Reshaping a minibinder against a metal-dependent phosphohydrolase

Our target is a metal-dependent phosphohydrolase from Desulfurococcales, possibly a single domain of it: MRIIEELVKTLLGCDFDHGYPHVKRVLKWAERIVLEENLNVDQELLKTAILLHDVGRIIGEPHAYYSSLVAEELLKELNLEPSFIGKVINAIQYHSFSYSREHAVKPGSVEALVLSDADKLDALGVVGFIRVFLYSCRHKRTFEETLKHFDEKIFRLNNEMAFQYSRLKASQLAEETRSLLNKLLEES

Our starting design is a minibinder of 67 residues: SSELLELLEILIAFFMKIYRRLADRVRPAPPGSEGRREAAEQARESVREIIRDLMAEFVKEVARERR

Co-folded model of the target and the binder:
């Protein structure tokens, strides 16, 4: 586990929006979901899937596929059981809405559901607001394209949550995001 | 440090495996899959750049430790 964590820190770096700081926030959200929903999870599986879910972004899109490829090779190198590796791959592939829909990936575990909800929560609130603009800056999105992204994806995330806690929290965080966006539009 | 050198060696060896695995996916694909082939070729190029950057960092760290 510590070896995986060290490798991920090195690979992802310190970028706020998709680096190791993002992974840390997803870990905290996952802990809250598990606690509030009183879930019985495999903690090693959940932590491994969260640590590895975004590593493929350094390779390319679709990041869920490349993250699952990196995870598969890494976990084989560490001699983890094939069933454990399969569940990590499933969780990583499921967490991406676009990838899972296109490839008909179904959640194979409660840990896959927790990762999916926790990752989406980090796209909301003040953190999510900043992350959207950081992504747009890196990918040369116009202001108008960025605004459309809020309506087309960000403000729909609460409908994609598996757990009741996640849905309630997502609604609260989305309202914060909407308030910030409205203030931005008033000043621009 | 020797810990950073070990980590860099592990990462280099690891991404060499990824590179080889992606090379197998660059082979001609069925009609209608051109976007997938282009994405795979871009991903392979990205991994080669990652390996190059890791090797450069490894050389810098070796030089740093010899001072």
């Amino acid at each position: 586990m510590r070896i995986i964590e060290e490798l991920v820190k090195t690979l992802l770096g310190c970028d706020f929006d998709h680096g190791y700081p993002h992974v840390k926030r997803v870990l905290k959200w996952a802990e809250r979901i598990v606690l509030e929903e009183n879930l019985n999870v495999d903690q090693e599986l959940l932590k491994t899937a969260i640590l590895l879910h975004d590593v493929g972004r350094i390779i390319g899109e679709p990041h869920a596929y490349y993250s699952s490829l990196v995870a598969e090779e890494l976990l084989k190198e560490l001699n983890l059981e094939p069933s454990f590796i399969g569940k990590v791959i499933n969780a990583i592939q499921y967490h991406s809405f676009s990838y899972s829909r296109e490839h008909a990936v179904k959640p194979g575990s409660v840990e896959a559901l927790v990762l999916s909800d926790a990752d989406k929560l980090d796209a909301l609130g003040v953190v999510g607001f900043i992350r959207v603009f950081l992504y747009s800056c890196r990918h040369k999105r116009t202001f108008e394209e960025t605004l459309k992204h809020f309506d087309e994806k960000i403000f729909r995330l609460n409908n994609e949550m598996a757990f009741q806690y996640s849905r309630l929290k997502a609604s609260q965080l989305a309202e914060e995001t909407r308030s910030l966006l409205n203030k931005l539009l008033e000043e621009s | 440090s020797s810990e950073l050198l070990e980590l860099l060696e592990i990462l280099i060896a690891f991404f060499m495996k990824i590179y080889r695995r992606l090379a197998d996916r660059v082979r001609p694909a069925p009609p209608g899959s051109e976007g997938r082939r282009e994405a795979a070729e871009q991903a392979r190029e990205s991994v080669r750049e990652i390996i190059r950057d890791l090797m450069a960092e490894f050389v810098k760290e070796v030089a740093r430790e010899r001072r």

The site is helical. The binder's first helix lies across the target's Leu7, Thr10, Leu11, Leu69, Val70 and Leu74, a largely hydrophobic surface with an acidic edge at Glu72, Glu73 and Glu77. Its second helix meets the target's Ile58, Ile59 and Tyr66. All the structures and binding effects we discuss are computed predictions, not measurements. Each trial starts from the best design so far, which we call the parent sequence, and is judged against it.

The first trial puts phenylalanine in place of the binder's Leu11 and glycine in place of Ala43. The leucine touches the target's Leu7, Thr10 and Leu11, and the alanine rests on target Tyr66. The modelled interface deteriorates, and the binder can no longer be placed reliably. The ring may crowd its neighbours, or glycine may loosen the second helix.

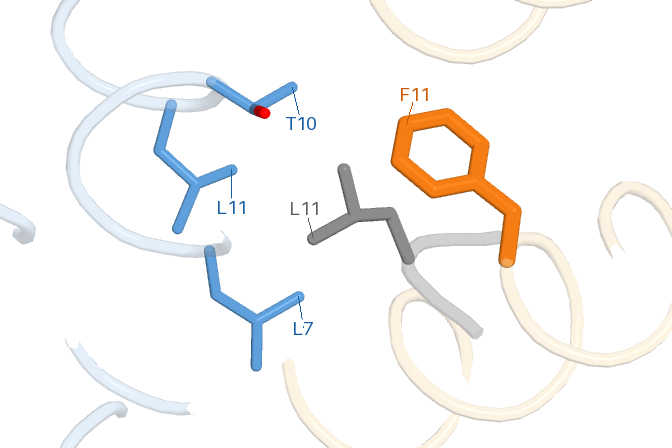
Phenylalanine in place of binder Leu11, overlaid on the parent pose near target Leu7, Thr10 and Leu11, with the old side chain gray, the new one orange and target residues blue. Throughout, dashed lines are the polar contacts of just the one model drawn; only those that persist from model to model count as bonds in the text.

Next comes lysine in place of Ala40, a second-helix residue that only grazes target Tyr66. The result is a poorer modelled interface and an uncertain pose. Perhaps a long, charged side chain is awkward to accommodate beside that ring.

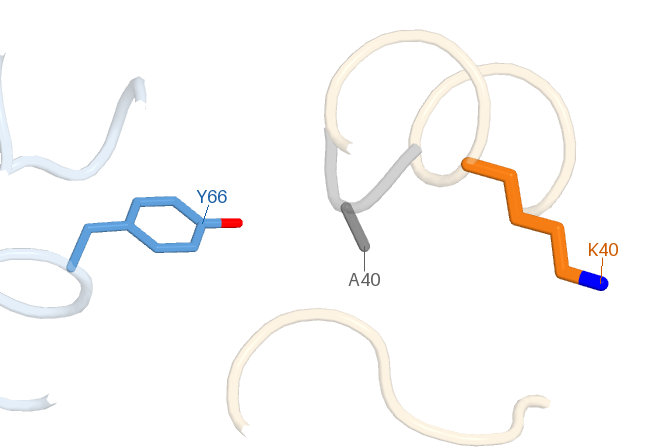
Lysine in place of Ala40, overlaid on the parent pose beside target Tyr66.

The third trial has arginine in place of Phe14 and tyrosine in place of Arg25. Phe14 lies against the target's Val70, Glu73 and Leu74, while Arg25, in the binder's loop, hydrogen-bonds to target Tyr65. The modelled interface rates about the same. However, the binder sits differently, and neither new residue keeps a consistent contact, so we learn little about how either would suit the original pose. The parent sequence stays.

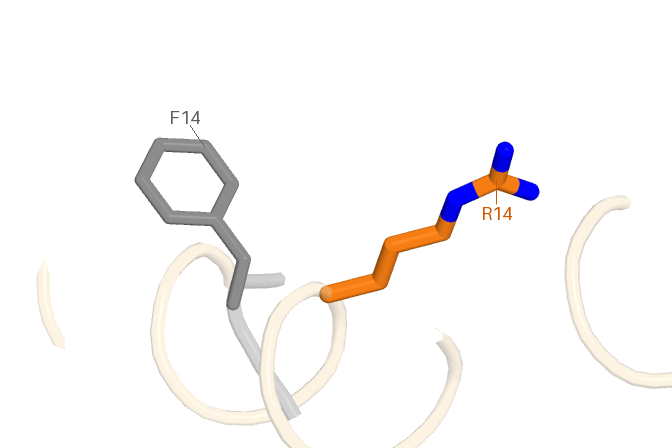
Arginine in place of Phe14, with the old binder overlaid on the new pose and no target residue near enough to draw.

Now consider tryptophan in place of Ala43, the small residue against target Tyr66. This change worsens the modelled interface and leaves no dependable pose. A space that suits a methyl group probably cannot take an indole.

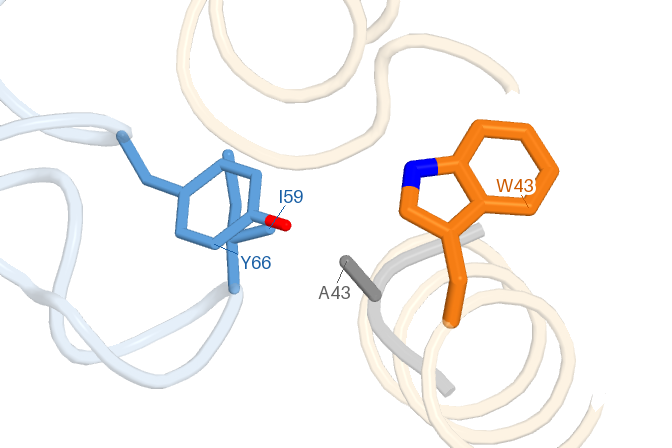
Tryptophan in place of Ala43, overlaid on the parent pose near target Ile59 and Tyr66.

The fifth trial repeats phenylalanine in place of binder Leu11, which meets the target's Leu7, Thr10 and Leu11, and adds serine in place of Leu22, which touches target Tyr66. The modelled interface deteriorates, and the pose is unresolved. Phenylalanine is a suspect, since both its trials fare poorly, but serine also takes hydrophobic surface away from the tyrosine.

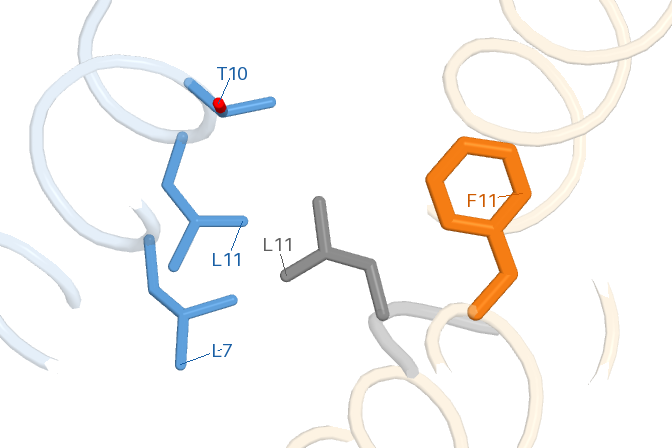
Phenylalanine in place of binder Leu11, overlaid on the parent pose among target Leu7, Thr10 and Leu11.

We turn to tryptophan in place of Arg21, with lysine in place of Arg25. Arg21 leans on target Leu69 and forms salt bridges with target Glu72 and Glu73, and Arg25 hydrogen-bonds to target Tyr65. Here the modelled interface gets worse, with no clear placement. Losing a positive charge at the acidic edge is a plausible cause, though the loop change may contribute.

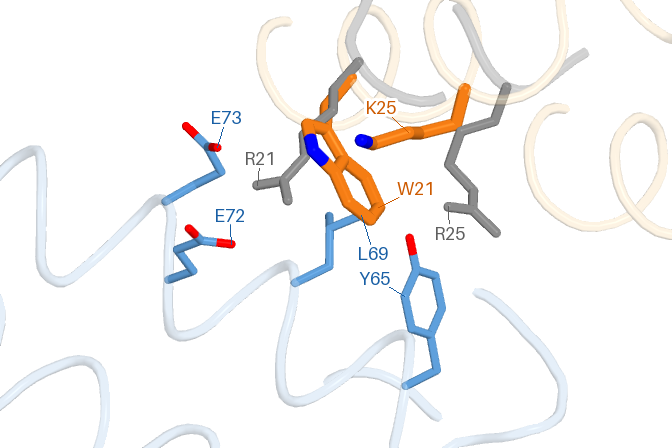
Tryptophan in place of Arg21 and lysine in place of Arg25, overlaid on the parent pose near target Tyr65, Leu69, Glu72 and Glu73.

The seventh trial gives the binder tyrosine in place of Leu7 and alanine in place of Leu11. Both leucines touch the target's Leu7, and the latter also reaches its Thr10 and Leu11. We see the modelled interface deteriorate and the pose become doubtful. Enlarging one side chain while shrinking its neighbour may spoil the fit of this hydrophobic ridge.

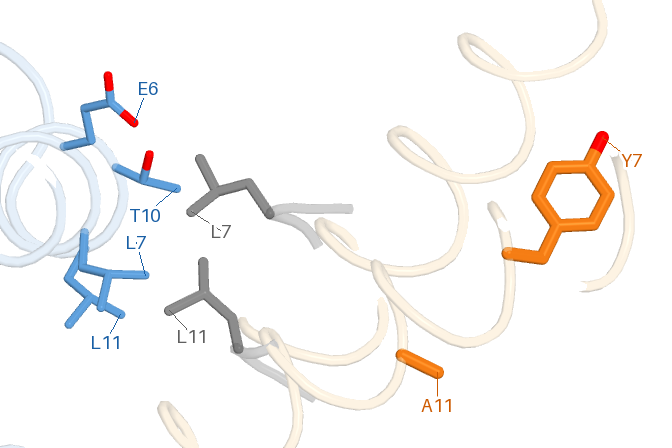
Tyrosine in place of binder Leu7 and alanine in place of binder Leu11, overlaid on the parent pose near target Glu6, Leu7, Thr10 and Leu11.

What about valine in place of Leu5, a first-helix residue with no lasting target contact? The modelled interface deteriorates, and no trustworthy pose emerges. Contacts do not explain this, although valine's weaker preference for helices might matter.

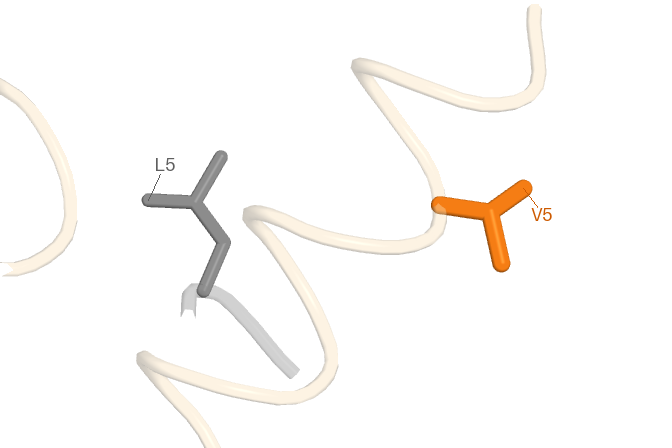
Valine in place of Leu5, overlaid on the parent pose with no target residue near enough to draw.

The ninth trial alters the second helix, with arginine in place of Ser46 and glutamate in place of Val62. The serine touches target Ile59 and hydrogen-bonds to its backbone, while the valine has no regular partner on the target. The modelled interface improves. Arg46 lies against target Ile59, Glu62 stays out of contact, and binder Arg25 stops packing against target Tyr65. Arginine's long stem may cover the isoleucine better, but we cannot separate the two changes. Both enter the parent sequence.

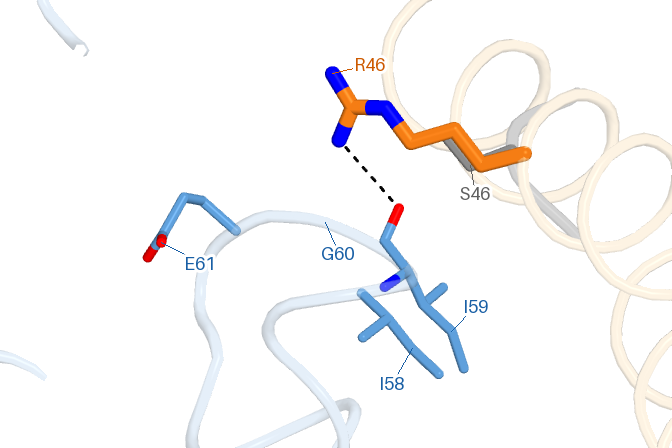
Arginine in place of Ser46, with target Ile58, Ile59, Gly60 and Glu61.

Then we have valine in place of binder Leu7 and arginine in place of Glu57. In this parent sequence the leucine touches target Glu6 and Leu7, and the second-helix glutamate makes no persistent contact. Together they improve the modelled interface. Val7 meets target Leu7 and Thr10, Arg57 hydrogen-bonds to that threonine's backbone, and binder Ile10 gains contact with target Leu7. Meanwhile, binder Leu11 loses target Leu11, and Phe15 loses target Ile58. The gain could reflect repacking, the new hydrogen bond or both, and both changes are carried forward.

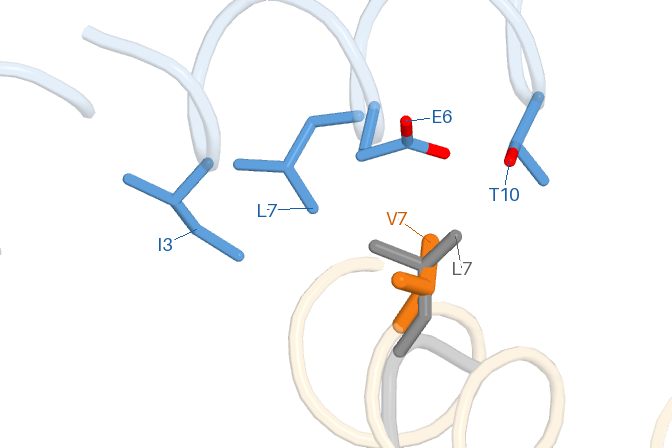
Valine in place of binder Leu7, with target Ile3, Glu6, Leu7 and Thr10.

The eleventh trial puts glutamine in place of binder Leu11, now against target Leu7 and Thr10, and valine in place of Arg46, which touches target Ile59 and now hydrogen-bonds to the backbone of target Ile58. The modelled interface deteriorates sharply, leaving the pose unsettled. Either change could be responsible: glutamine brings a polar amide to a greasy patch, and valine's side chain cannot donate a hydrogen bond.

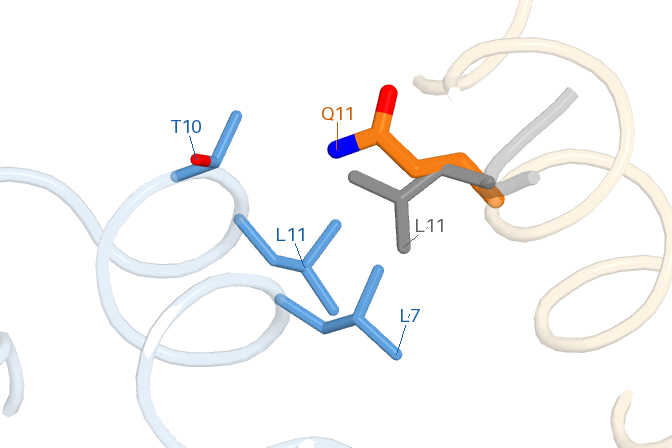
Glutamine in place of binder Leu11, overlaid on the parent pose near target Leu7, Thr10 and Leu11.

Now take alanine in place of Val7 and glycine in place of Val47. The first valine touches target Leu7 and Thr10, and the second touches target Ile59. There is a large deterioration in the modelled interface, with no reliable placement. Lost hydrophobic surface is a likely reason, perhaps compounded by glycine's flexibility.

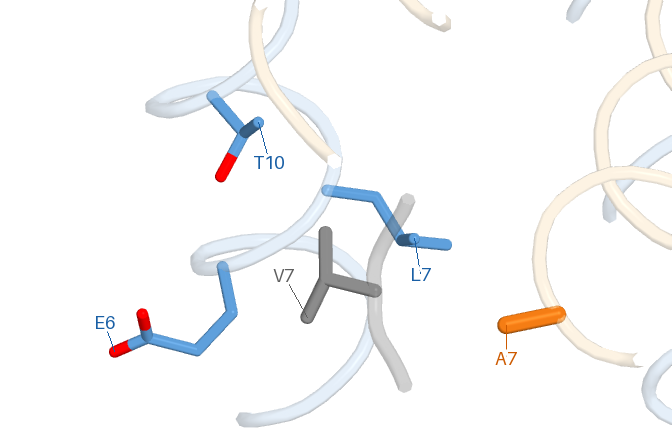
Alanine in place of Val7, overlaid on the parent pose near target Glu6, Leu7 and Thr10.

The thirteenth trial brings aspartate in place of Phe14 and threonine in place of Lys17. The ring rests on target Val70, Glu73 and Leu74, and the lysine forms a salt bridge with target Glu77. The modelled interface becomes much worse, and the pose is uncertain. Adding a negative charge while removing a positive one probably suits the acidic edge badly, and hydrophobic cover is sacrificed too.

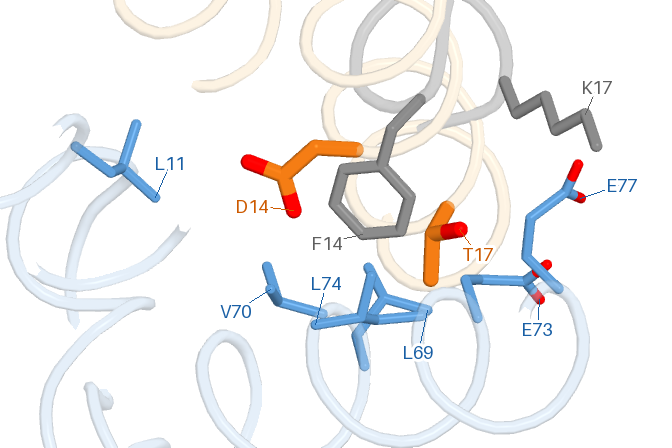
Aspartate in place of Phe14 and threonine in place of Lys17, overlaid on the parent pose near target Val70, Glu73, Leu74 and Glu77.

Next is lysine in place of Arg21, the partner of target Glu72 and Glu73, with methionine in place of Ala43, which sits against target Tyr66. The modelled interface deteriorates greatly, and the binder has no well-defined position. Lysine keeps the charge, so arginine's reach and forked tip may matter. Alternatively, methionine may be too large, as tryptophan seems to be there.

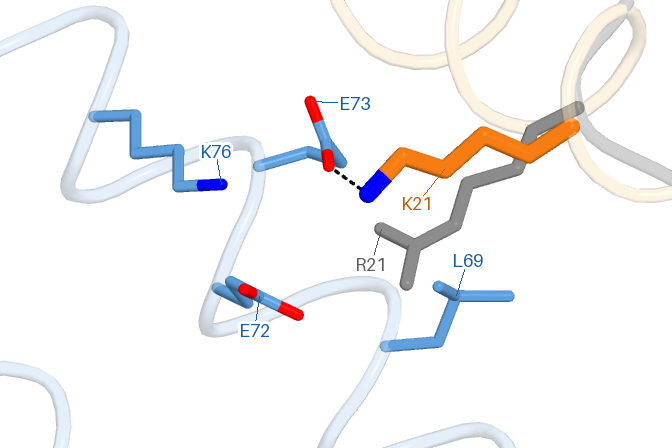
Lysine in place of Arg21, with target Leu69, Glu72, Glu73 and Lys76.

The fifteenth trial has tryptophan in place of Phe15, which now touches target Leu11 and Ile59, and tyrosine in place of Arg25, still hydrogen-bonded to target Tyr65. The modelled interface deteriorates. Trp15 keeps the old contacts and adds target Ile58 and Val70, but Tyr25 finds no stable partner, and binder Val7 loses target Thr10. The bigger ring may disturb packing elsewhere, or the lost hydrogen bond may count.

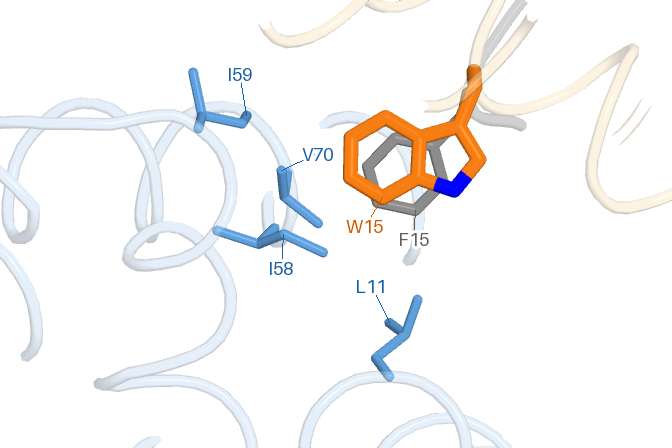
Tryptophan in place of Phe15, with target Leu11, Ile58, Ile59 and Val70.

Consider now valine in place of Phe14, the ring against target Val70, Glu73 and Leu74. The modelled interface improves greatly. Val14 touches target Glu73, Leu74 and Glu77, binder Val7 gains target Glu6, and binder Leu11 regains target Leu11. A compact hydrophobic side chain may let the helix settle better, even though Arg21 now approaches the like charge of target Lys76. This change stands alone, so it earns the credit, and it is kept.

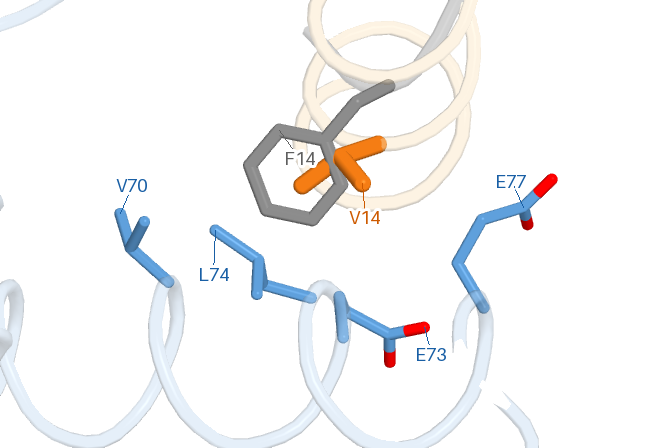
Valine in place of Phe14, with target Val70, Glu73, Leu74 and Glu77.

The best design overall therefore carries Val7, Val14, Arg46, Arg57 and Glu62. Its interface is confidently modelled and much improved over the start.

Here is its sequence: SSELLEVLEILIAVFMKIYRRLADRVRPAPPGSEGRREAAEQARERVREIIRDLMARFVKEEARERR

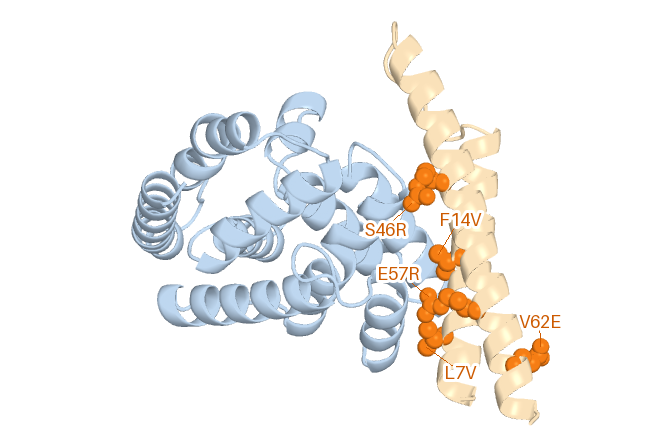
The whole final complex, with the target pale blue, the binder pale orange and the side chains that differ from the start as orange spheres.

So what does this target want? The predictions favor modest aliphatic side chains along the binder's first helix: Val7 and Leu11 against the target's Leu7 and Thr10, and, most clearly, Val14 against its Leu74. The binder's Ile10, Phe15 and Ile18 complete that face, while Lys17 and Arg21 supply positive charge to the acidic edge. On the second helix, they favor a small Ala43 beside target Tyr66 and hydrophobic Val47 and Ile50 over the target's isoleucines. Arg46 and Arg57 hydrogen-bond to the target's backbone, though neither is tested alone.

The predictions argue against bulky side chains at binder positions 40 and 43. With less certainty, because the changes come in pairs, they also discourage glycine in the second helix, polar residues on the hydrophobic face, larger side chains at binder positions 11 and 15, and negative charge facing the target's glutamates.